# A minibinder for bacteriophage lambda head decoration protein D

The starting design was an 89-residue minibinder that lay against bacteriophage lambda head decoration protein D, meeting it mainly through β-strands.

Target sequence: MTTINTSRTTRPFNLDVGKTRKANAKVTTNTAYKIGDLLSVSAANVLTHAADASTWSVICGATLTAAEATIAAANNTEIPIYIEGIYSVESVSISGTALATNQYAAARAQATKNKIELAKV

Starting binder sequence: SVKAEAYSDDGEYIRIELISVNPDYVEVNILALKGKIHTVFFNIDVDSGKDFEFKTKVGNRFALKAVIEELEPGKLYKIDFQLRQLPSN

In silico complex, binder last:
């Protein structure tokens, strides 16, 4: 079977493949996730959305609807997360909503606490 | 975000999602909801048109190819993903 898809983009996200480190973590059921979402990780290795630009530790590496997250959780399918590296501040989000520019400073300050750099491109 | 969806011959759902396009590489996820998510980097100069083979947890085998064209180098790219199921071992 062959599936063909064409895409075009001018906006990078992961800015340095050589500095990228990823891990895997569990999702919360009935919770949507989007690549670039800022996330917190519980002691049980479960991902929840950041309350604000100052309360996250990792960046979401997969997109799931709430129904898909329920299926993934039920099957112990973890999603990738970025734990170190350099990423575009324009491409991260809180619960699917891109940061406003007045949130950039807080997000960038928080990133440095977690071996992450959010760079303006 | 840009994604492509497919099903194996036995009905396993597979999704390819574009994460990042940079001057030197493309990053994608390959997702099987009841298995594993693979992250793949395709170097734009050397990996265009080459197969990345993977196997899902239930044993379905695939080859993913990204055909990448630089419309404006460093800025604008055309990317076609082709997913092919391989014979089982």
């Amino acid at each position: 079977m062959t599936t063909i898809n064409t895409s075009r983009t001018t906006r990078p996200f992961n800015l340095d493949v050589g500095k990228t480190r990823k891990a895997n973590a569990k999702v919360t059921t009935n919770t949507a996730y989007k690549i670039g979402d800022l996330l917190s990780v519980s002691a049980a290795n479960v991902l929840t959305h950041a309350a604000d630009a100052s309360t996250w530790s990792v960046i979401c590496g997969a997109t799931l609807t709430a129904a898909e997250a329920t299926i993934a959780a039920a099957n112990n399918t973890e999603i990738p997360i970025y734990i170190e590296g350099i990423y575009s501040v324009e491409s991260v989000s809180i619960s699917g909503t891109a940061l406003a520019t007045n949130q950039y400073a807080a997000a960038r300050a928080q990133a440095t606490k977690n071996k992450i750099e959010l760079a303006k491109v | 975000s840009v994604k492509a969806e497919a099903y194996s011959d036995d009905g396993e759902y597979i999704r390819i999602e574009l994460i990042s396009v940079n001057p030197d590489y493309v990053e994608v996820n390959i997702l099987a909801l009841k298995g594993k998510i693979h992250t793949v980097f395709f170097n734009i100069d050397v990996d265009s048109g080459k197969d990345f083979e993977f196997k899902t947890k239930v044993g379905n085998r695939f080859a993913l190819k990204a055909v990448i064209e630089e419309l404006e180098p460093g800025k604008l790219y055309k990317i076609d993903f082709q997913l092919r199921q391989l014979p089982s071992n």

Binder strand 7 paired with the target's N-terminal strand, with backbone hydrogen bonds from Ile79 and Phe81 to target Ser7 and Asn5. Strands 2 to 4 covered the body of the target, where binder Arg15 and Glu27 formed salt bridges with target Glu68 and Lys22. All structures here were computer models, and every effect on binding was predicted from them rather than measured.

## H38L

Replacing His38 with leucine in binder strand 4 sent computed binding up sharply. The histidine had no stable partner, whereas the leucine rested against target Ile71 and Ala72, a helical patch that plausibly suited a nonpolar side chain. The binder also shifted, bringing its Leu31 onto target Glu68 and its Phe42 onto target Ala62 and Ile79 while giving up some other contacts. This variant became the working design.

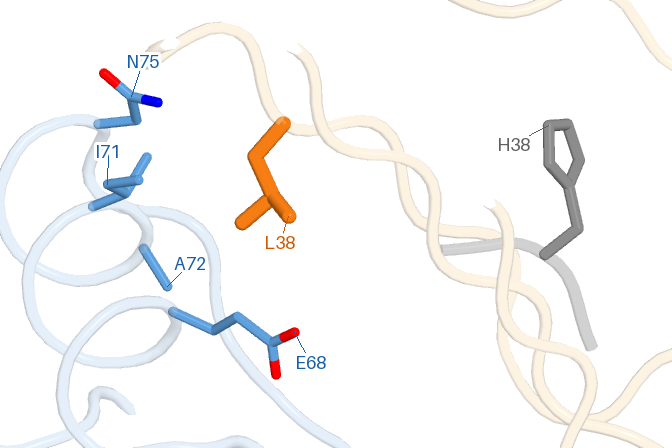
H38L near target Glu68, Ile71 and Ala72, with the old binder laid onto the new pose, the old side chain gray, the new one orange and target residues blue. Only one of the repeated predictions is pictured each time, with dashes for its possible hydrogen bonds; the description keeps to bonds found in a majority of the models.

## I19D

With I19D in strand 2, computed binding went down steeply. Binder Ile19 had lain against target Ile35, and the variant could not be placed reliably. A charge beside that hydrophobic residue was probably costly.

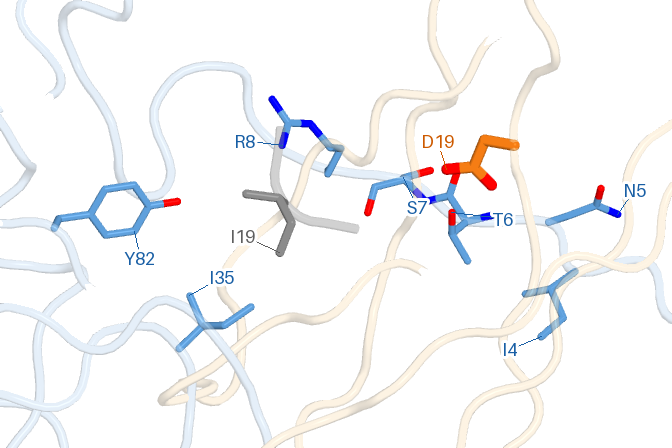
I19D overlaid on the earlier pose, with target Ile35, Tyr82 and Ile4 to Arg8.

## R15K, F42I and N43H

Together, R15K, F42I and N43H drove computed binding far down and left the pose uncertain. Binder Arg15 had held target Glu68 and the Thr63 backbone. In strand 4, Phe42 had covered target Ala62, Ile79 and Pro80, and Asn43 had met target Lys22. No single replacement could be blamed.

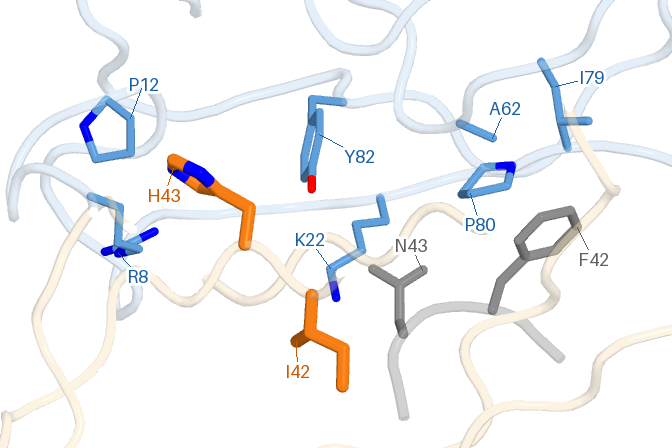
N43H and F42I overlaid on the earlier pose, with target Lys22, Ala62, Ile79 and Pro80.

## V2Y, V21Y and K36L

Computed binding went down markedly with V2Y, V21Y and K36L. Binder residue 2 moved from target Arg8 to Thr6, while Tyr21 in strand 2 and Leu36 in a loop only grazed the target. Binder Leu31 and Leu38 lost their helix contacts, which may have contributed.

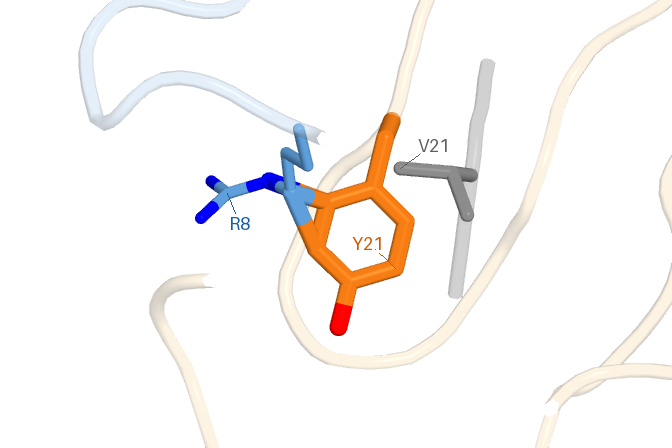
V21Y with target Arg8.

## Y7F, L31P and Y77F

The combination of Y7F, L31P and Y77F took computed binding far down, with no dependable pose. The binder's tyrosines had made little or no contact, but its Leu31 had leaned on target Glu68. Proline lacks a backbone NH and tends to disrupt β-strands, making damage to strand 3 a plausible but unisolated cause.

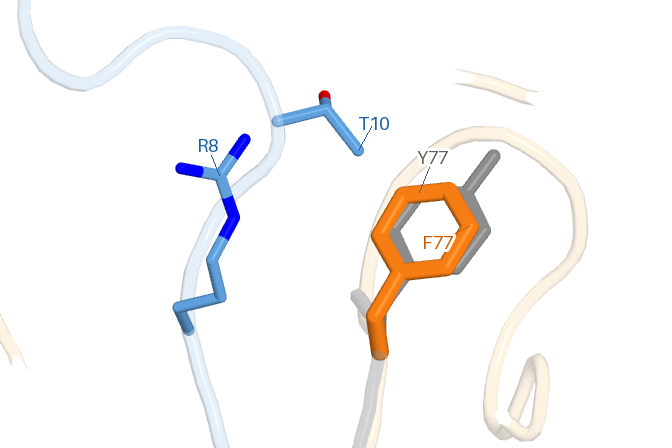
Y77F overlaid on the earlier pose, with target Arg8 and Thr10.

## R15K, A32I and F42I

For R15K, A32I and F42I, computed binding went down heavily. Binder Lys15 kept the arginine's interactions, and residue 32 in strand 3 still had no lasting partner. Binder Ile42 retained target Pro80 but no longer reached Ala62 or Ile79. A β-branched side chain may have fitted poorly there, though the other replacements could also have mattered.

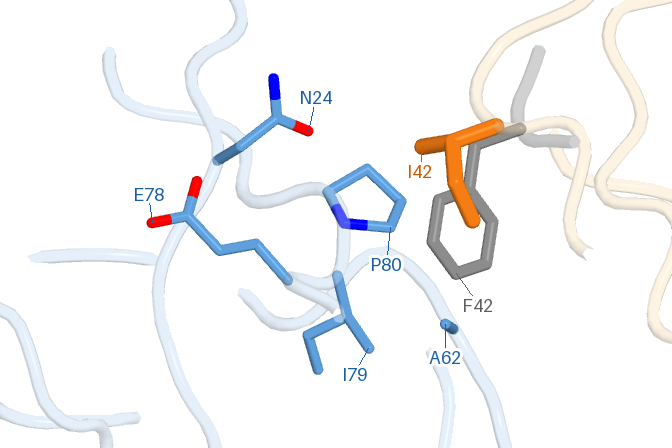
F42I with target Ala62, Ile79 and Pro80.

## L31K

On its own, L31K brought computed binding down a long way. Binder Leu31 had sat against target Glu68, where a lysine might seem able to form a salt bridge, yet no reliable pose emerged. The nearby target Leu64 and Ile71 may have made the site too hydrophobic for a charge.

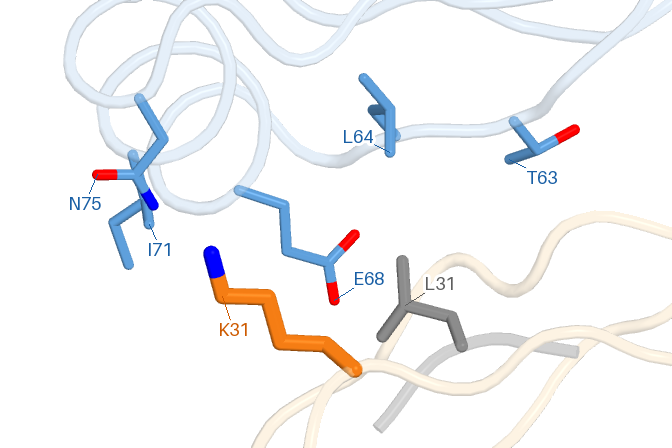
L31K overlaid on the earlier pose, with target Leu64, Glu68 and Ile71.

## V2S

The strand 1 replacement V2S left computed binding about level. Serine lay against target Arg8 as valine had, suggesting that this position did not need a hydrophobic side chain. The working design still carried only H38L.

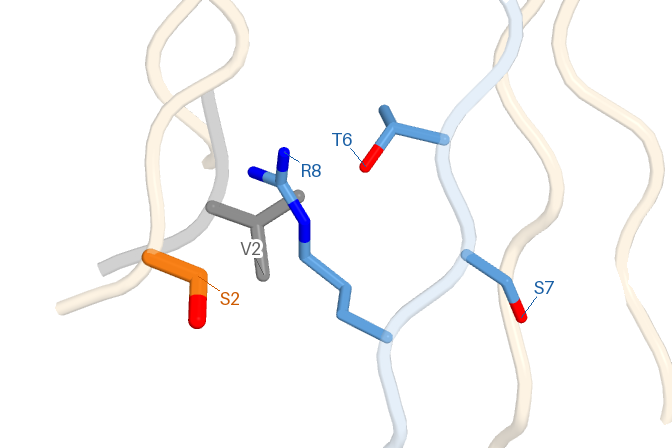
V2S with target Thr6, Ser7 and Arg8.

## V2Y

Computed binding held steady with V2Y alone. The tyrosine kept the contact with target Arg8 and added a hydrogen bond to target Thr6, without evident benefit. The earlier loss with V2Y therefore probably involved V21Y, K36L or the combination.

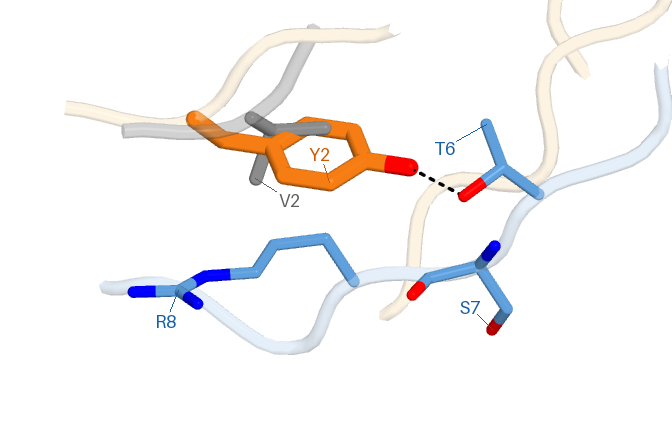
V2Y with target Thr6, Ser7 and Arg8.

## K75Q

In strand 7, K75Q made no real difference to computed binding. The lysine had brushed target Thr10, and the glutamine made a backbone hydrogen bond to target Arg11, a kind of bond that needs no particular side chain.

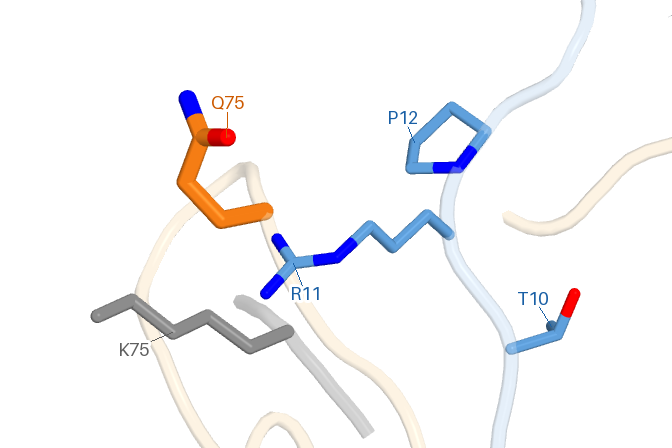
K75Q with target Thr10, Arg11 and Pro12.

## K3I, A4I and F42A

A variant with K3I, A4I and F42A roughly matched the working design in computed binding. In strand 1, Ile3 engaged target Arg8, and Ile4 met target Ile4 and Thr6. Binder Ala42 kept only target Pro80. The strand 1 gains may have offset a loss, or the phenylalanine ring may have been dispensable.

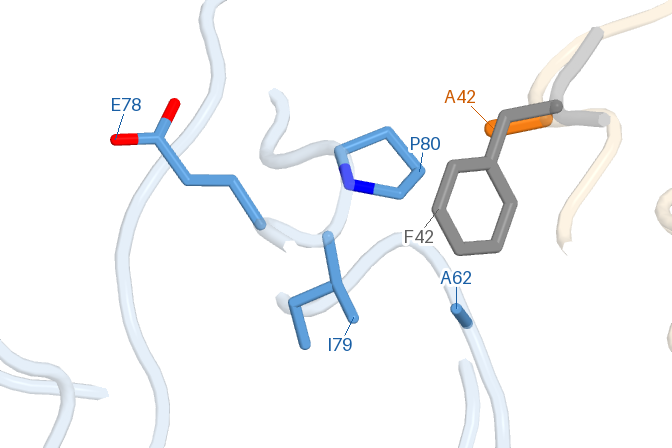
F42A with target Ala62, Ile79 and Pro80.

## A4L, V40E and N43H

Computed binding was essentially unchanged by A4L, V40E and N43H. Binder Leu4 reached target Ile4 and Thr6, binder His43 hydrogen-bonded to target Lys22, and Glu40 in strand 4 found no stable partner. Binder Leu31 and Leu38 lost their helix contacts, so losing these did not always bring a net penalty.

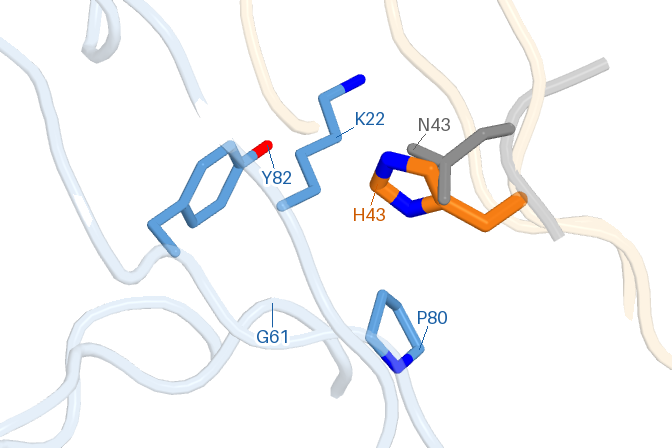
N43H with target Lys22, Pro80 and Tyr82.

## K3V, E17D and G74Q

With K3V, E17D and G74Q, computed binding went up. Binder Lys3 had lacked a steady partner, whereas Val3 lay against target Arg8 and made a backbone hydrogen bond to target Thr6. The shorter Asp17 in strand 2 lost the glutamate's hydrogen bond to target Thr63, and Gln74 in a binder loop only skimmed target Pro12.

Valine's preference for β-strands may have helped seat strand 1, although no variant isolated it. All three replacements joined H38L in the working design.

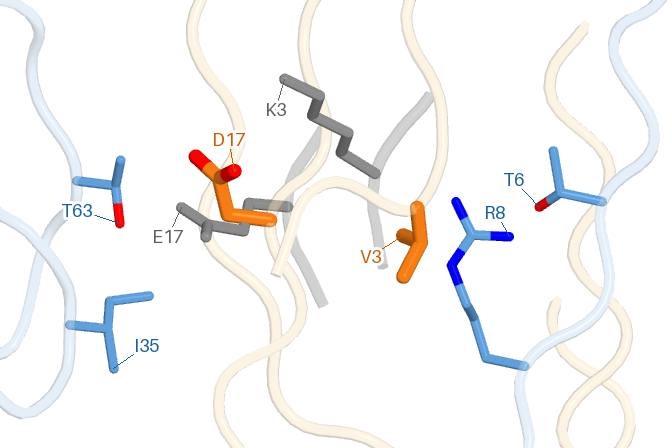
E17D and K3V with target Thr6, Arg8, Ile35 and Thr63.

## L31P, L38I and Y77F

Against the new working design, L31P, L38I and Y77F sent computed binding far down. Binder Phe77 preserved the tyrosine's backbone pairing with target Thr10 and its contact with target Pro12. However, the pose shifted, and binder residues 31 and 38 let go of target Glu68, Ile71 and Ala72. Proline's effect on the strand and isoleucine's different branching were the likelier causes.

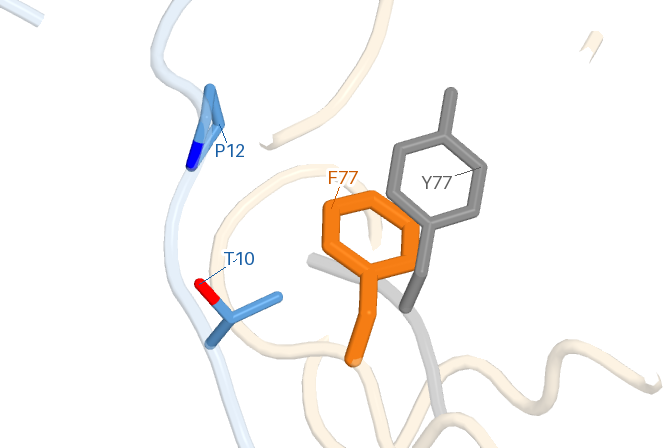
Y77F with target Thr10 and Pro12.

## Q82I

After Q82I in strand 7, computed binding stayed about where it was. The glutamine had touched target Thr3 and hydrogen-bonded to target Asn5, while isoleucine made only glancing contacts. That bond apparently added little, perhaps because water could substitute for it.

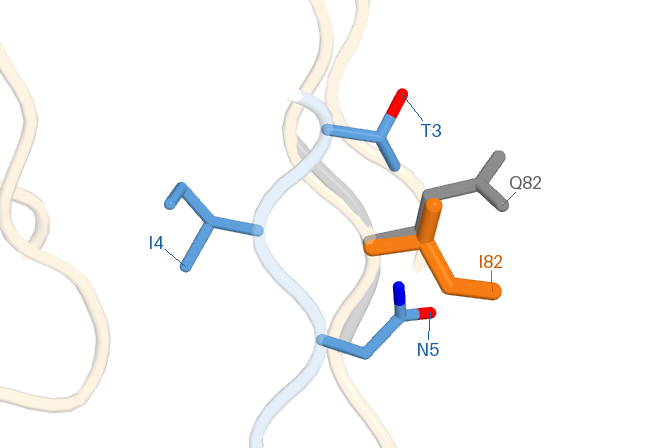
Q82I with target Thr3, Ile4 and Asn5.

## I19V

The replacement I19V had no clear effect on computed binding. Binder Ile19 now rested on target Phe13, which the smaller valine only just reached. Set beside I19D, this suggested that nonpolar character mattered more here than exact size.

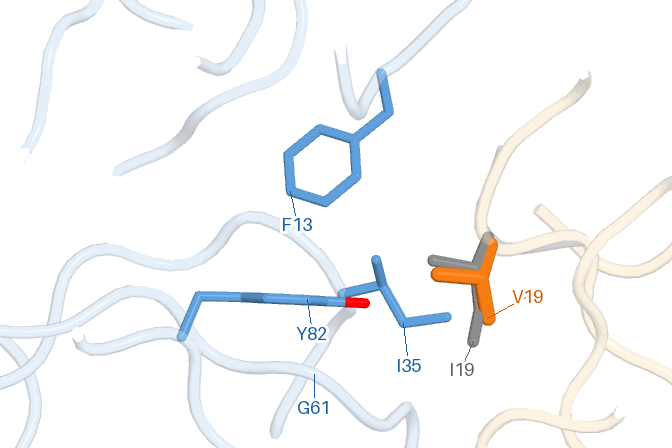
I19V with target Phe13, Ile35 and Tyr82.

## L76F

Computed binding remained much the same with L76F in strand 7. Both side chains lay along target Thr9, Thr10 and Arg11, so the larger ring found room but no new partner.

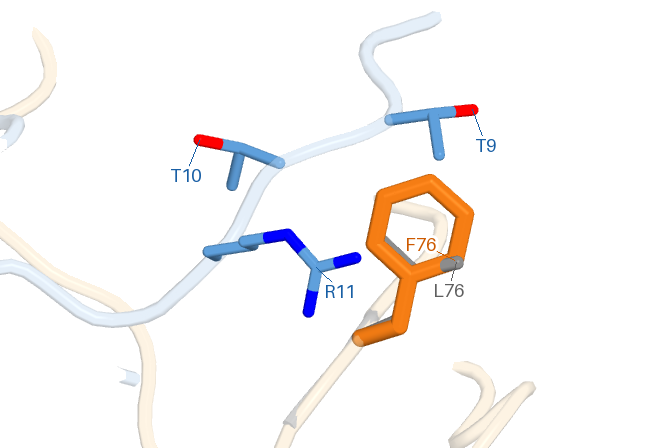
L76F with target Thr9, Thr10 and Arg11.

## Y77F, I79D and F81L

Combining Y77F, I79D and F81L in strand 7 pushed computed binding down substantially. Their backbone pairing with target Thr10, Arg8 and Thr6 survived, so it did not explain the drop. Aspartate, charged and a poor strand former, may have unsettled the binder's sheet. Elsewhere, binder Val2 and Ser20 lost hydrogen bonds to target Arg8 and Phe13.

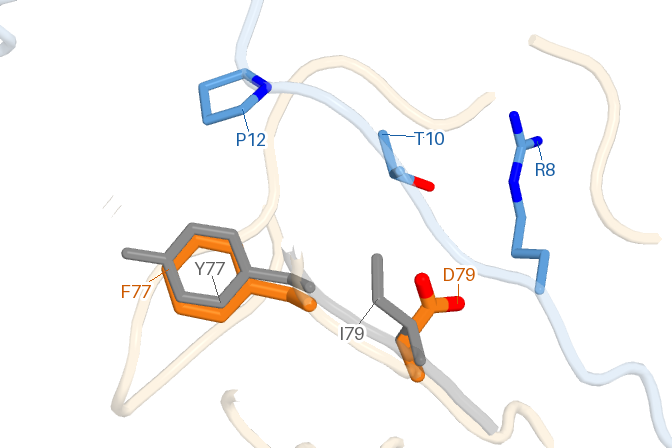
Y77F and I79D with target Arg8, Thr10 and Pro12.

## D80L

Computed binding went down sharply with D80L alone. Asp80 in binder strand 7 had hydrogen-bonded to target Ser7, which a leucine side chain cannot do, and Leu80 met target Asn5 instead. Binder Val2 and Val3 also lost their backbone bonds to the target, suggesting that the aspartate helped align the target's N-terminal strand.

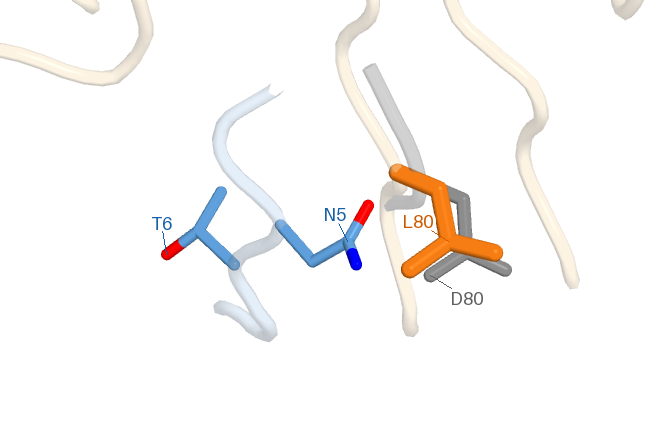
D80L with target Asn5 and Thr6, the old binder laid onto the new pose.

## The design with K3V, E17D, H38L and G74Q

The best design overall carried K3V, E17D, H38L and G74Q. Its computed binding was far above that of the start, and its interface was modelled with confidence.

Final binder sequence: SVVAEAYSDDGEYIRIDLISVNPDYVEVNILALKGKILTVFFNIDVDSGKDFEFKTKVGNRFALKAVIEELEPQKLYKIDFQLRQLPSN

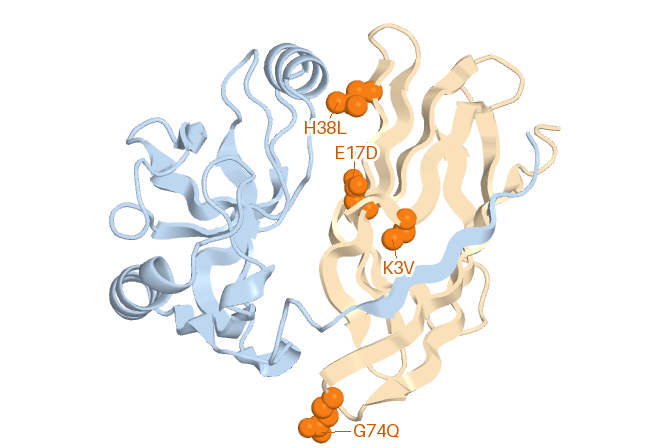
The final complex, with the target pale blue, the binder pale orange and side chains that differ from the start as orange spheres.

## What this target wants from a binder

The predictions favored a binder that held the target's N-terminal strand by its backbone, pairing binder residues 77, 79, 81 and 83 with target Thr10, Arg8, Thr6 and Ile4. They favored a hydrogen-bonding aspartate at binder position 80, facing target Ser7, and possibly valine at position 3, against target Arg8.

On the target's body, they favored leucine at binder positions 31 and 38, against the helix bearing Glu68, Ile71 and Ala72, and isoleucine or valine at binder position 19. The best design also kept its Phe42 on target Ala62, Ile79 and Pro80, and its Arg15 and Glu27 salt bridges, though none of these was tested alone. Binder positions 2, 75, 76 and 82 tolerated the single replacements tried.

The predictions argued against aspartate at binder position 19, lysine at 31 and leucine at 80. Proline at 31, aspartate at 79 and the pairing of R15K with F42I also looked best avoided, although that evidence came only from combined replacements.